Biochemist: The target is a Candida protein with a COQ10-type START domain, or possibly just that domain. Its sequence: MPSIQTNIIIQAPPELVRQKFFDYRSYPRWNPFMVSFQKYTNTSDPQLNEGDELQIDLKLKGMNHTSTMYPTILTKTESSLAWKGVLVSDWIFYGIHSFTIEPLDGGTRTLFVQSERFGGLLVYILQLFGVFRKTKESFIEFNEALKDEAEKLAHQC

The starting minibinder: DSETARKIREDRQFLSILSQLSSELRERQDNTTNALDDLIENGDSSDEDVRDAIRELRDLLDIFRFLTRILRDIIRYVRRRLRREEDILRSQ

Where is the site?

Structural biologist: Two binder helices lie against a largely hydrophobic target surface: a helical stretch from L121 to F129, the nearby L87, V88, W91 and I92, and a more polar patch at Y40, E53 and Y70. Every structure and binding effect we discuss is computed, not measured.

Biochemist: True or false: swapping in L25K and R28L on the binder's first helix changes predicted binding very little.

Structural biologist: True. K25 rests against target L128, and L28 keeps the arginine's contact with F129 while adding L128. Lysine's hydrocarbon stem can plausibly cover a greasy surface too. Elsewhere, binder R6 loses its salt bridge to target E53. The starting sequence remains the working design.

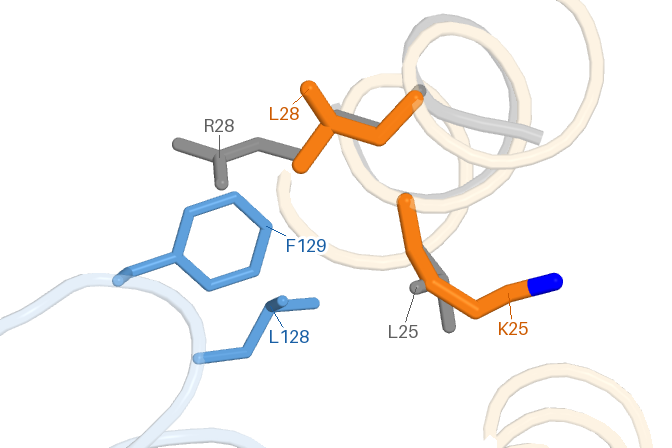
R28L and L25K beside target L128 and F129, with old side chains gray, new ones orange and target residues blue. Dashes in these pictures mark polar contacts in a single prediction; the text counts only contacts that most of the models share.

Biochemist: Would L67Q with R81Y, on the second helix, make a stronger or weaker candidate?

Structural biologist: Much weaker, the prediction says. L67 packed against target Y124, I125 and L128, and R81 hydrogen-bonded to the backbone of V88. The variant cannot be placed reliably, but a polar amide seems ill-suited to L67's oily surroundings.

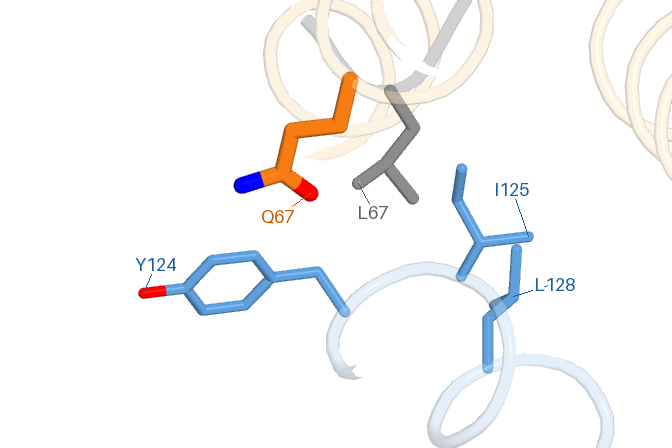
L67Q, overlaid on the earlier pose, with target Y124, I125 and L128.

Biochemist: Suppose E3R, E10Y and Y77N were present. Would this be a poorer binder?

Structural biologist: Yes, predicted to be far poorer, with no dependable arrangement. E3 grazed target Y40, E10 lay against Y70, and Y77 covered V88, W91 and I92. The three effects cannot be separated.

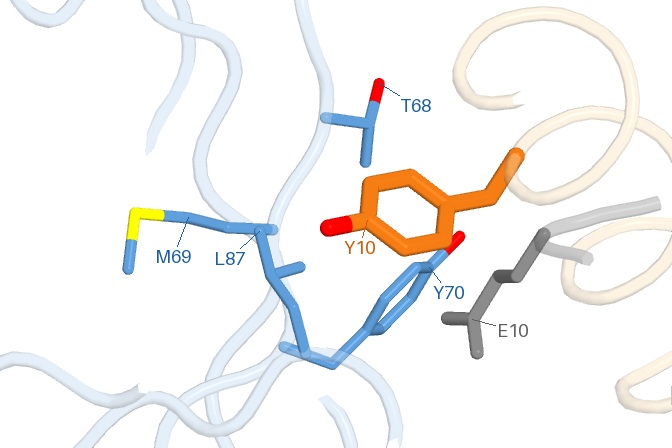
E10Y near target T68, M69, Y70 and L87.

Biochemist: True or false: E3S with R6Y makes little difference.

Structural biologist: False; predicted binding deteriorates. R6 touched target Y40 and Y70 and formed a salt bridge with E53, whereas tyrosine keeps only Y70. S3 makes no lasting contact, and binder E10 leaves Y70. Losing arginine's reach and charge may be the cost.

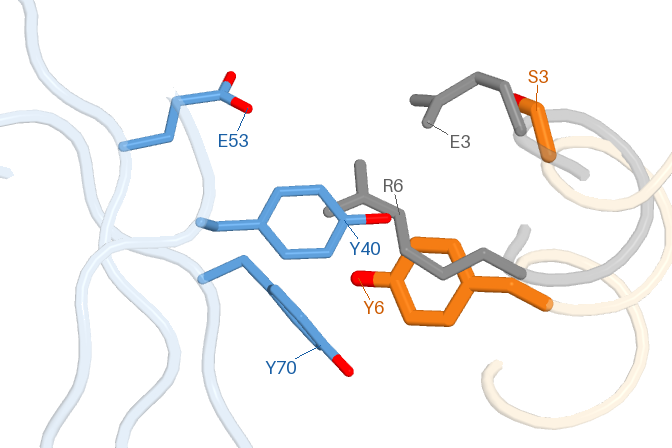
R6Y and E3S with target Y40, E53 and Y70.

Biochemist: Is a design with D11W and F14E stronger or weaker?

Structural biologist: Neither; it is predicted to be equivalent, so we keep the working design. F14 nestled among target L87, V88, I92 and L122. Glutamate retains L87 and V88 and hydrogen-bonds to the V88 backbone. W11 packs against V88, which aspartate only brushed, perhaps compensating for the missing ring.

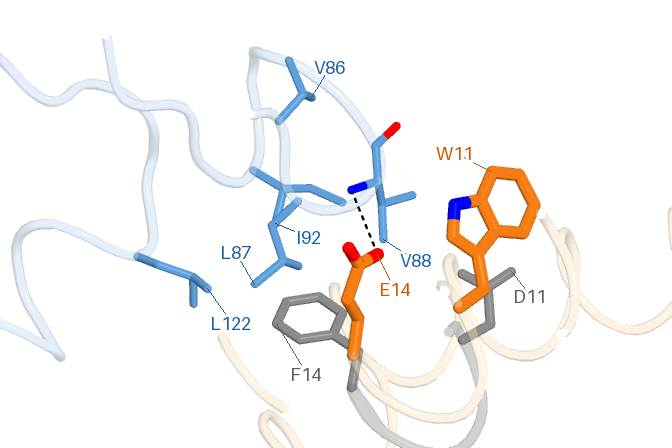
F14E and D11W with target V86, L87, V88, I92 and L122.

Biochemist: Would Q13L with F14L make it a poorer binder?

Structural biologist: Yes, far poorer in the prediction, and its position becomes uncertain. Q13 only skimmed target T66 and S67. Leucine keeps position 14 hydrophobic, yet this pair fares worse than the one with glutamate there; the contacts don't explain why.

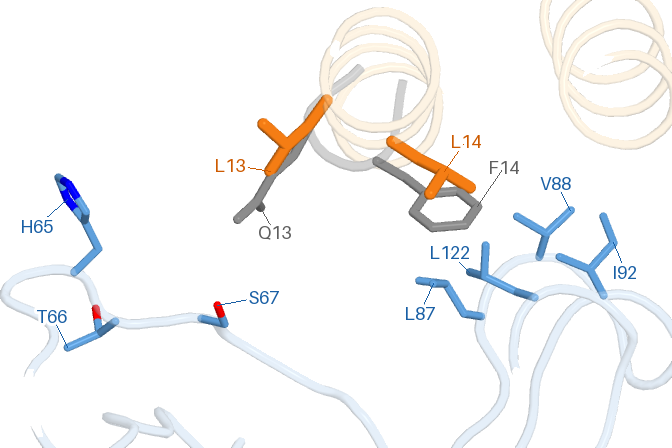
F14L and Q13L near target H65, T66, S67, L87, V88, I92 and L122.

Biochemist: True or false: L21M with V78I leaves predicted binding much the same.

Structural biologist: True. M21 keeps leucine's contact with target F129 and also reaches L126, while I78 sits on V88 as valine did. Both sites seem to accept a similar hydrophobic side chain. Neither swap is kept.

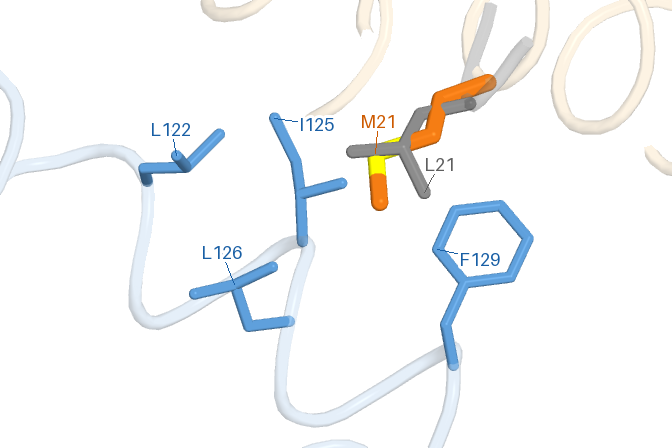
L21M with target L122, I125, L126 and F129.

Biochemist: Stronger or weaker with D11W, E24A and L71T?

Structural biologist: Much weaker, by prediction, with no trustworthy placement. E24 lay against target F129 and L71 against I125. D11W was tolerated in other company, so I suspect the two shortened side chains, which would cover less of the target's helix.

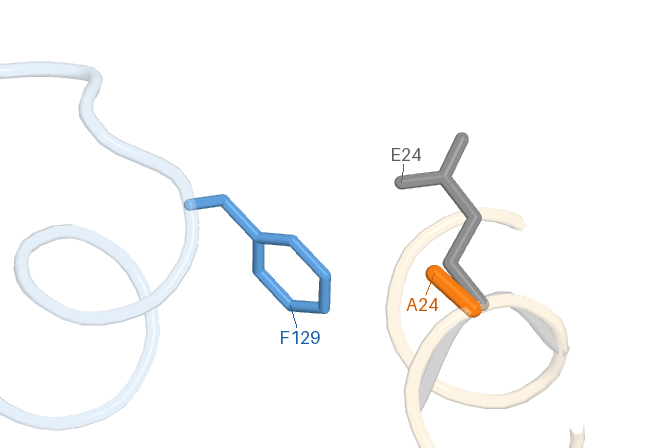
E24A, overlaid on the earlier pose, beside target F129.

Biochemist: Suppose we had E10W, R28K and L71E. A poorer binder?

Structural biologist: Yes, the computed result is far poorer, and the docking is unreliable. The original residues touched target Y70, F129 and I125, respectively. A charge facing I125 could be costly, as could a bulky ring at position 10.

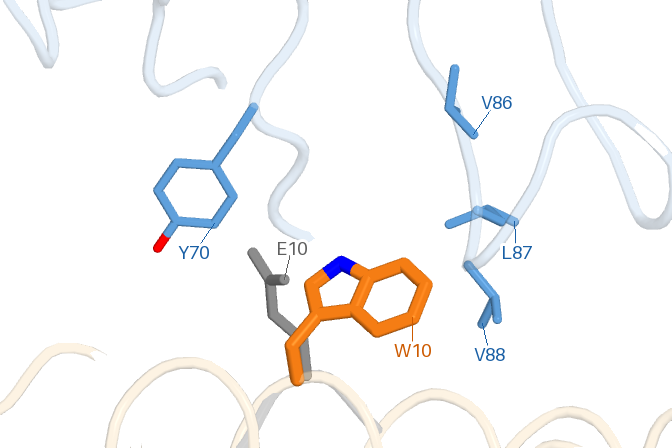
E10W, overlaid on the earlier pose, with target Y70, V86, L87 and V88.

Biochemist: True or false: R28K with I74D hardly matters.

Structural biologist: False; predicted binding falls sharply, leaving no convincing complex. K28 preserves the charge beside target F129. I74, however, sat among W91, I92 and L122, where aspartate would probably lose water without gaining a charged partner.

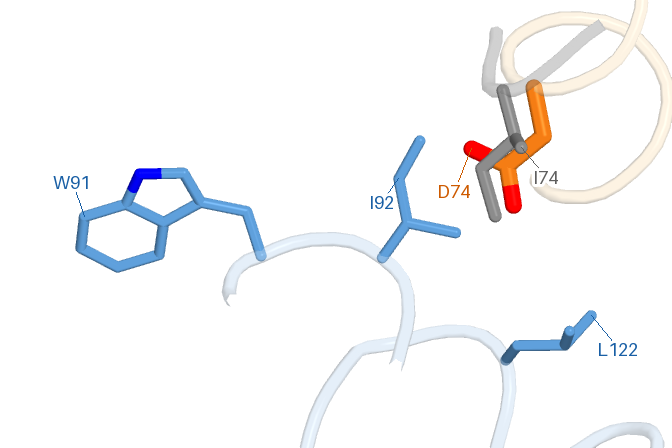
I74D with target W91, I92 and L122.

Biochemist: Would R28K with D73I be stronger or weaker?

Structural biologist: Much stronger, the prediction suggests, and it becomes the working design. K28 touches target F129 as arginine did. D73 had no stable contact, but isoleucine packs against W91, and binder R6 gains a hydrogen bond to Y40. Covering the tryptophan is the likelier benefit, though neither swap appears alone.

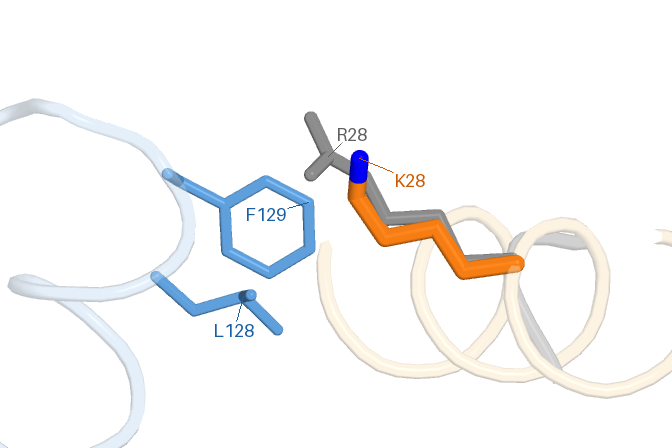
R28K beside target L128 and F129.

Biochemist: Add L18N and L25V to that. Is it a poorer binder?

Structural biologist: Yes, predicted to be far poorer, with no reliable fit. L18 only grazed target L122, and L25 grazed L128 and F129. Such light contacts explain little; these leucines may also support the binder's own helices.

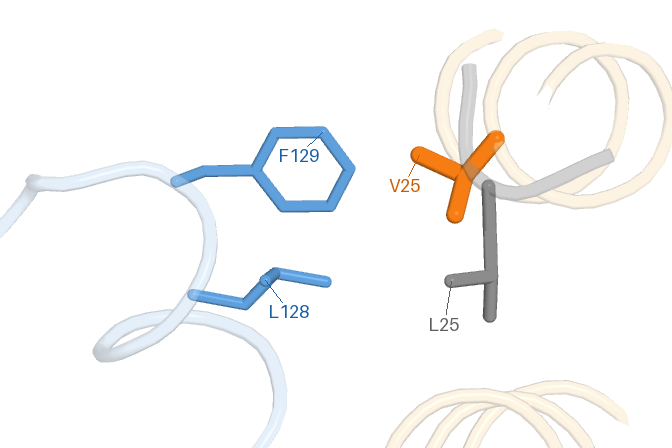
L25V, overlaid on the earlier pose, with target L128 and F129.

Biochemist: True or false: E24P with I70V has little predicted effect.

Structural biologist: True, so the working design stays. P24 still meets target F129, and the smaller V70 still meets L121, although binder R6 loses its hydrogen bond to Y40. Proline usually strains a helix, but no net penalty shows here.

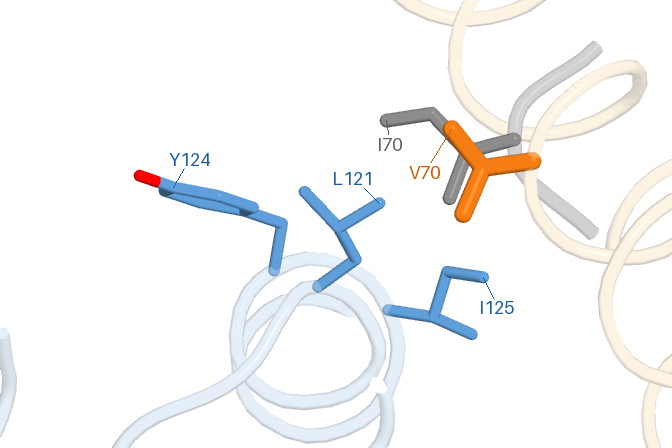
I70V with target L121, Y124 and I125.

Biochemist: Stronger or weaker with E10I, L67F and R84I?

Structural biologist: Far weaker, as modelled. I10 still touches target Y70, F67 still touches Y124, I125 and L128, and position 84 stays out of steady contact. Binder L18 gains L122 while V78 loses V88. These small shifts don't account for so large a drop.

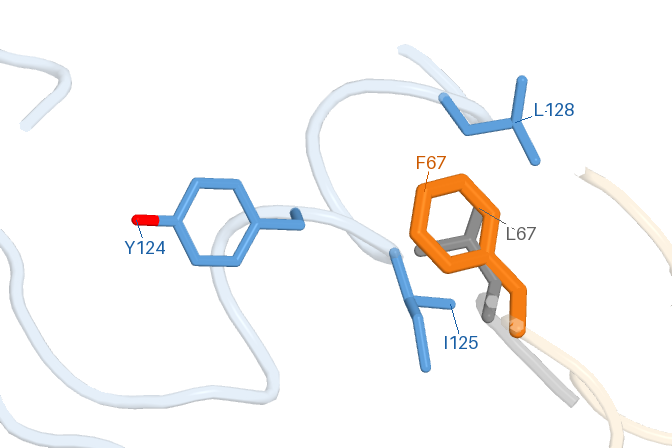
L67F with target Y124, I125 and L128.

Biochemist: Suppose Y77E and R81Q were present. Would binding be poorer?

Structural biologist: No, it is predicted to be better, and both swaps join the working design. E77 keeps target W91 and I92 but gives up V88. Q81 rests on V88 without arginine's backbone hydrogen bond. Binder L18 now packs against L122, and I74 trades I92 for L121, so the helices may settle more comfortably.

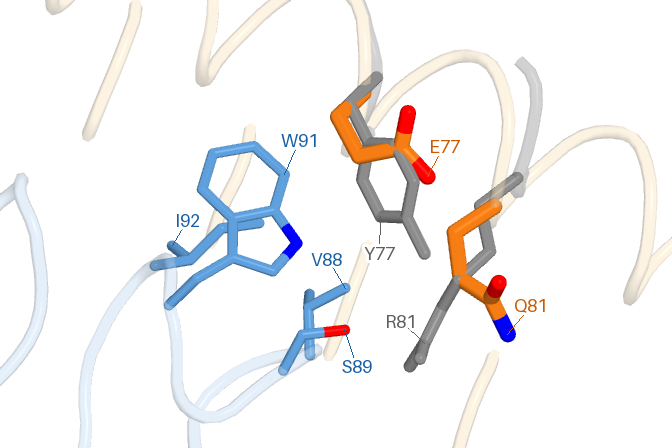
Y77E and R81Q with target V88, S89, W91 and I92.

Biochemist: True or false: Q13R, F14Y and K28V together change little.

Structural biologist: False; computed binding worsens. Of F14's hydrophobic partners, tyrosine keeps only target L87, and R13 just brushes T68. V28 scarcely reaches F129, where lysine packed, and binder L67 loses L128. Thinner packing in both regions is a plausible cause.

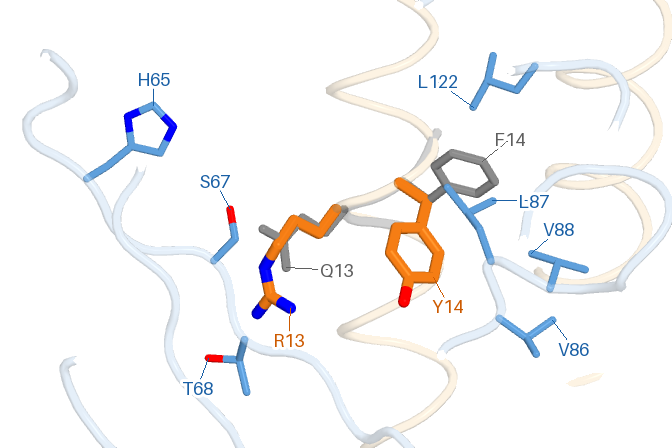
F14Y and Q13R near target H65, S67, T68, V86, L87, V88 and L122.

Biochemist: Would S2R, E3H and I17Y make a stronger or weaker candidate?

Structural biologist: Stronger, by prediction, and all three are kept. None of the old residues held a steady contact. Now R2 lies against target Y40 and Y17 against L126, while H3 stays free and binder R6 loses its hydrogen bond to Y40. Longer side chains seem to widen the interface.

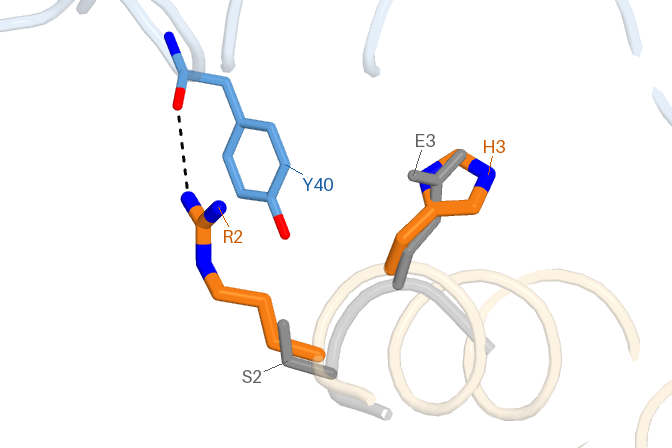
S2R and E3H near target Y40.

Biochemist: Which design is best overall?

Structural biologist: That one, carrying S2R, E3H, I17Y, R28K, D73I, Y77E and R81Q. It is predicted to bind far better than the start, with a confidently modelled interface: DRHTARKIREDRQFLSYLSQLSSELREKQDNTTNALDDLIENGDSSDEDVRDAIRELRDLLDIFRFLTRILRIIIREVRRQLRREEDILRSQ

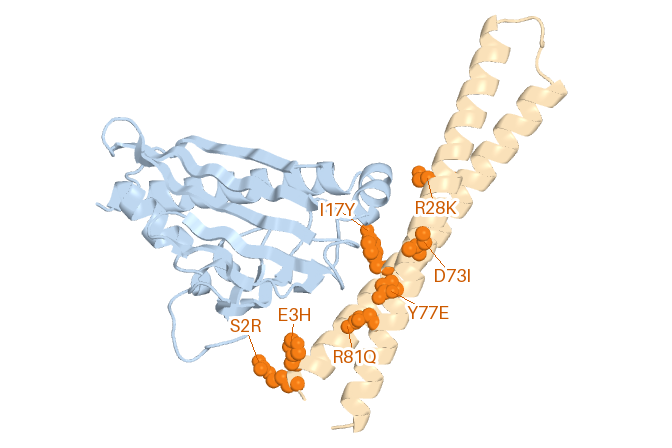
The final complex, with the target pale blue, the binder pale orange and changed side chains as orange spheres.

Biochemist: So what does this target want from a binder?

Structural biologist: The predictions favor a hydrophobic center: binder L67, I70, L71 and I74 along the target's L121 to I125 stretch, I73 on W91, V78 on V88, and F14 among L87, V88, I92 and L122. Y17, L18, L21 and F64 extend that cover. At the rim they favor long polar side chains: R2 on target Y40, R6 pairing with E53, K28 on F129, E77 by W91 and Q81 on V88.

They argue against polar or charged residues at binder positions 18, 67, 71 and 74, and against giving up R6. Added hydrophobicity alone is not enough, since designs with greasier residues at position 10 all fare badly. Because the swaps come in groups, each single-position lesson remains an inference.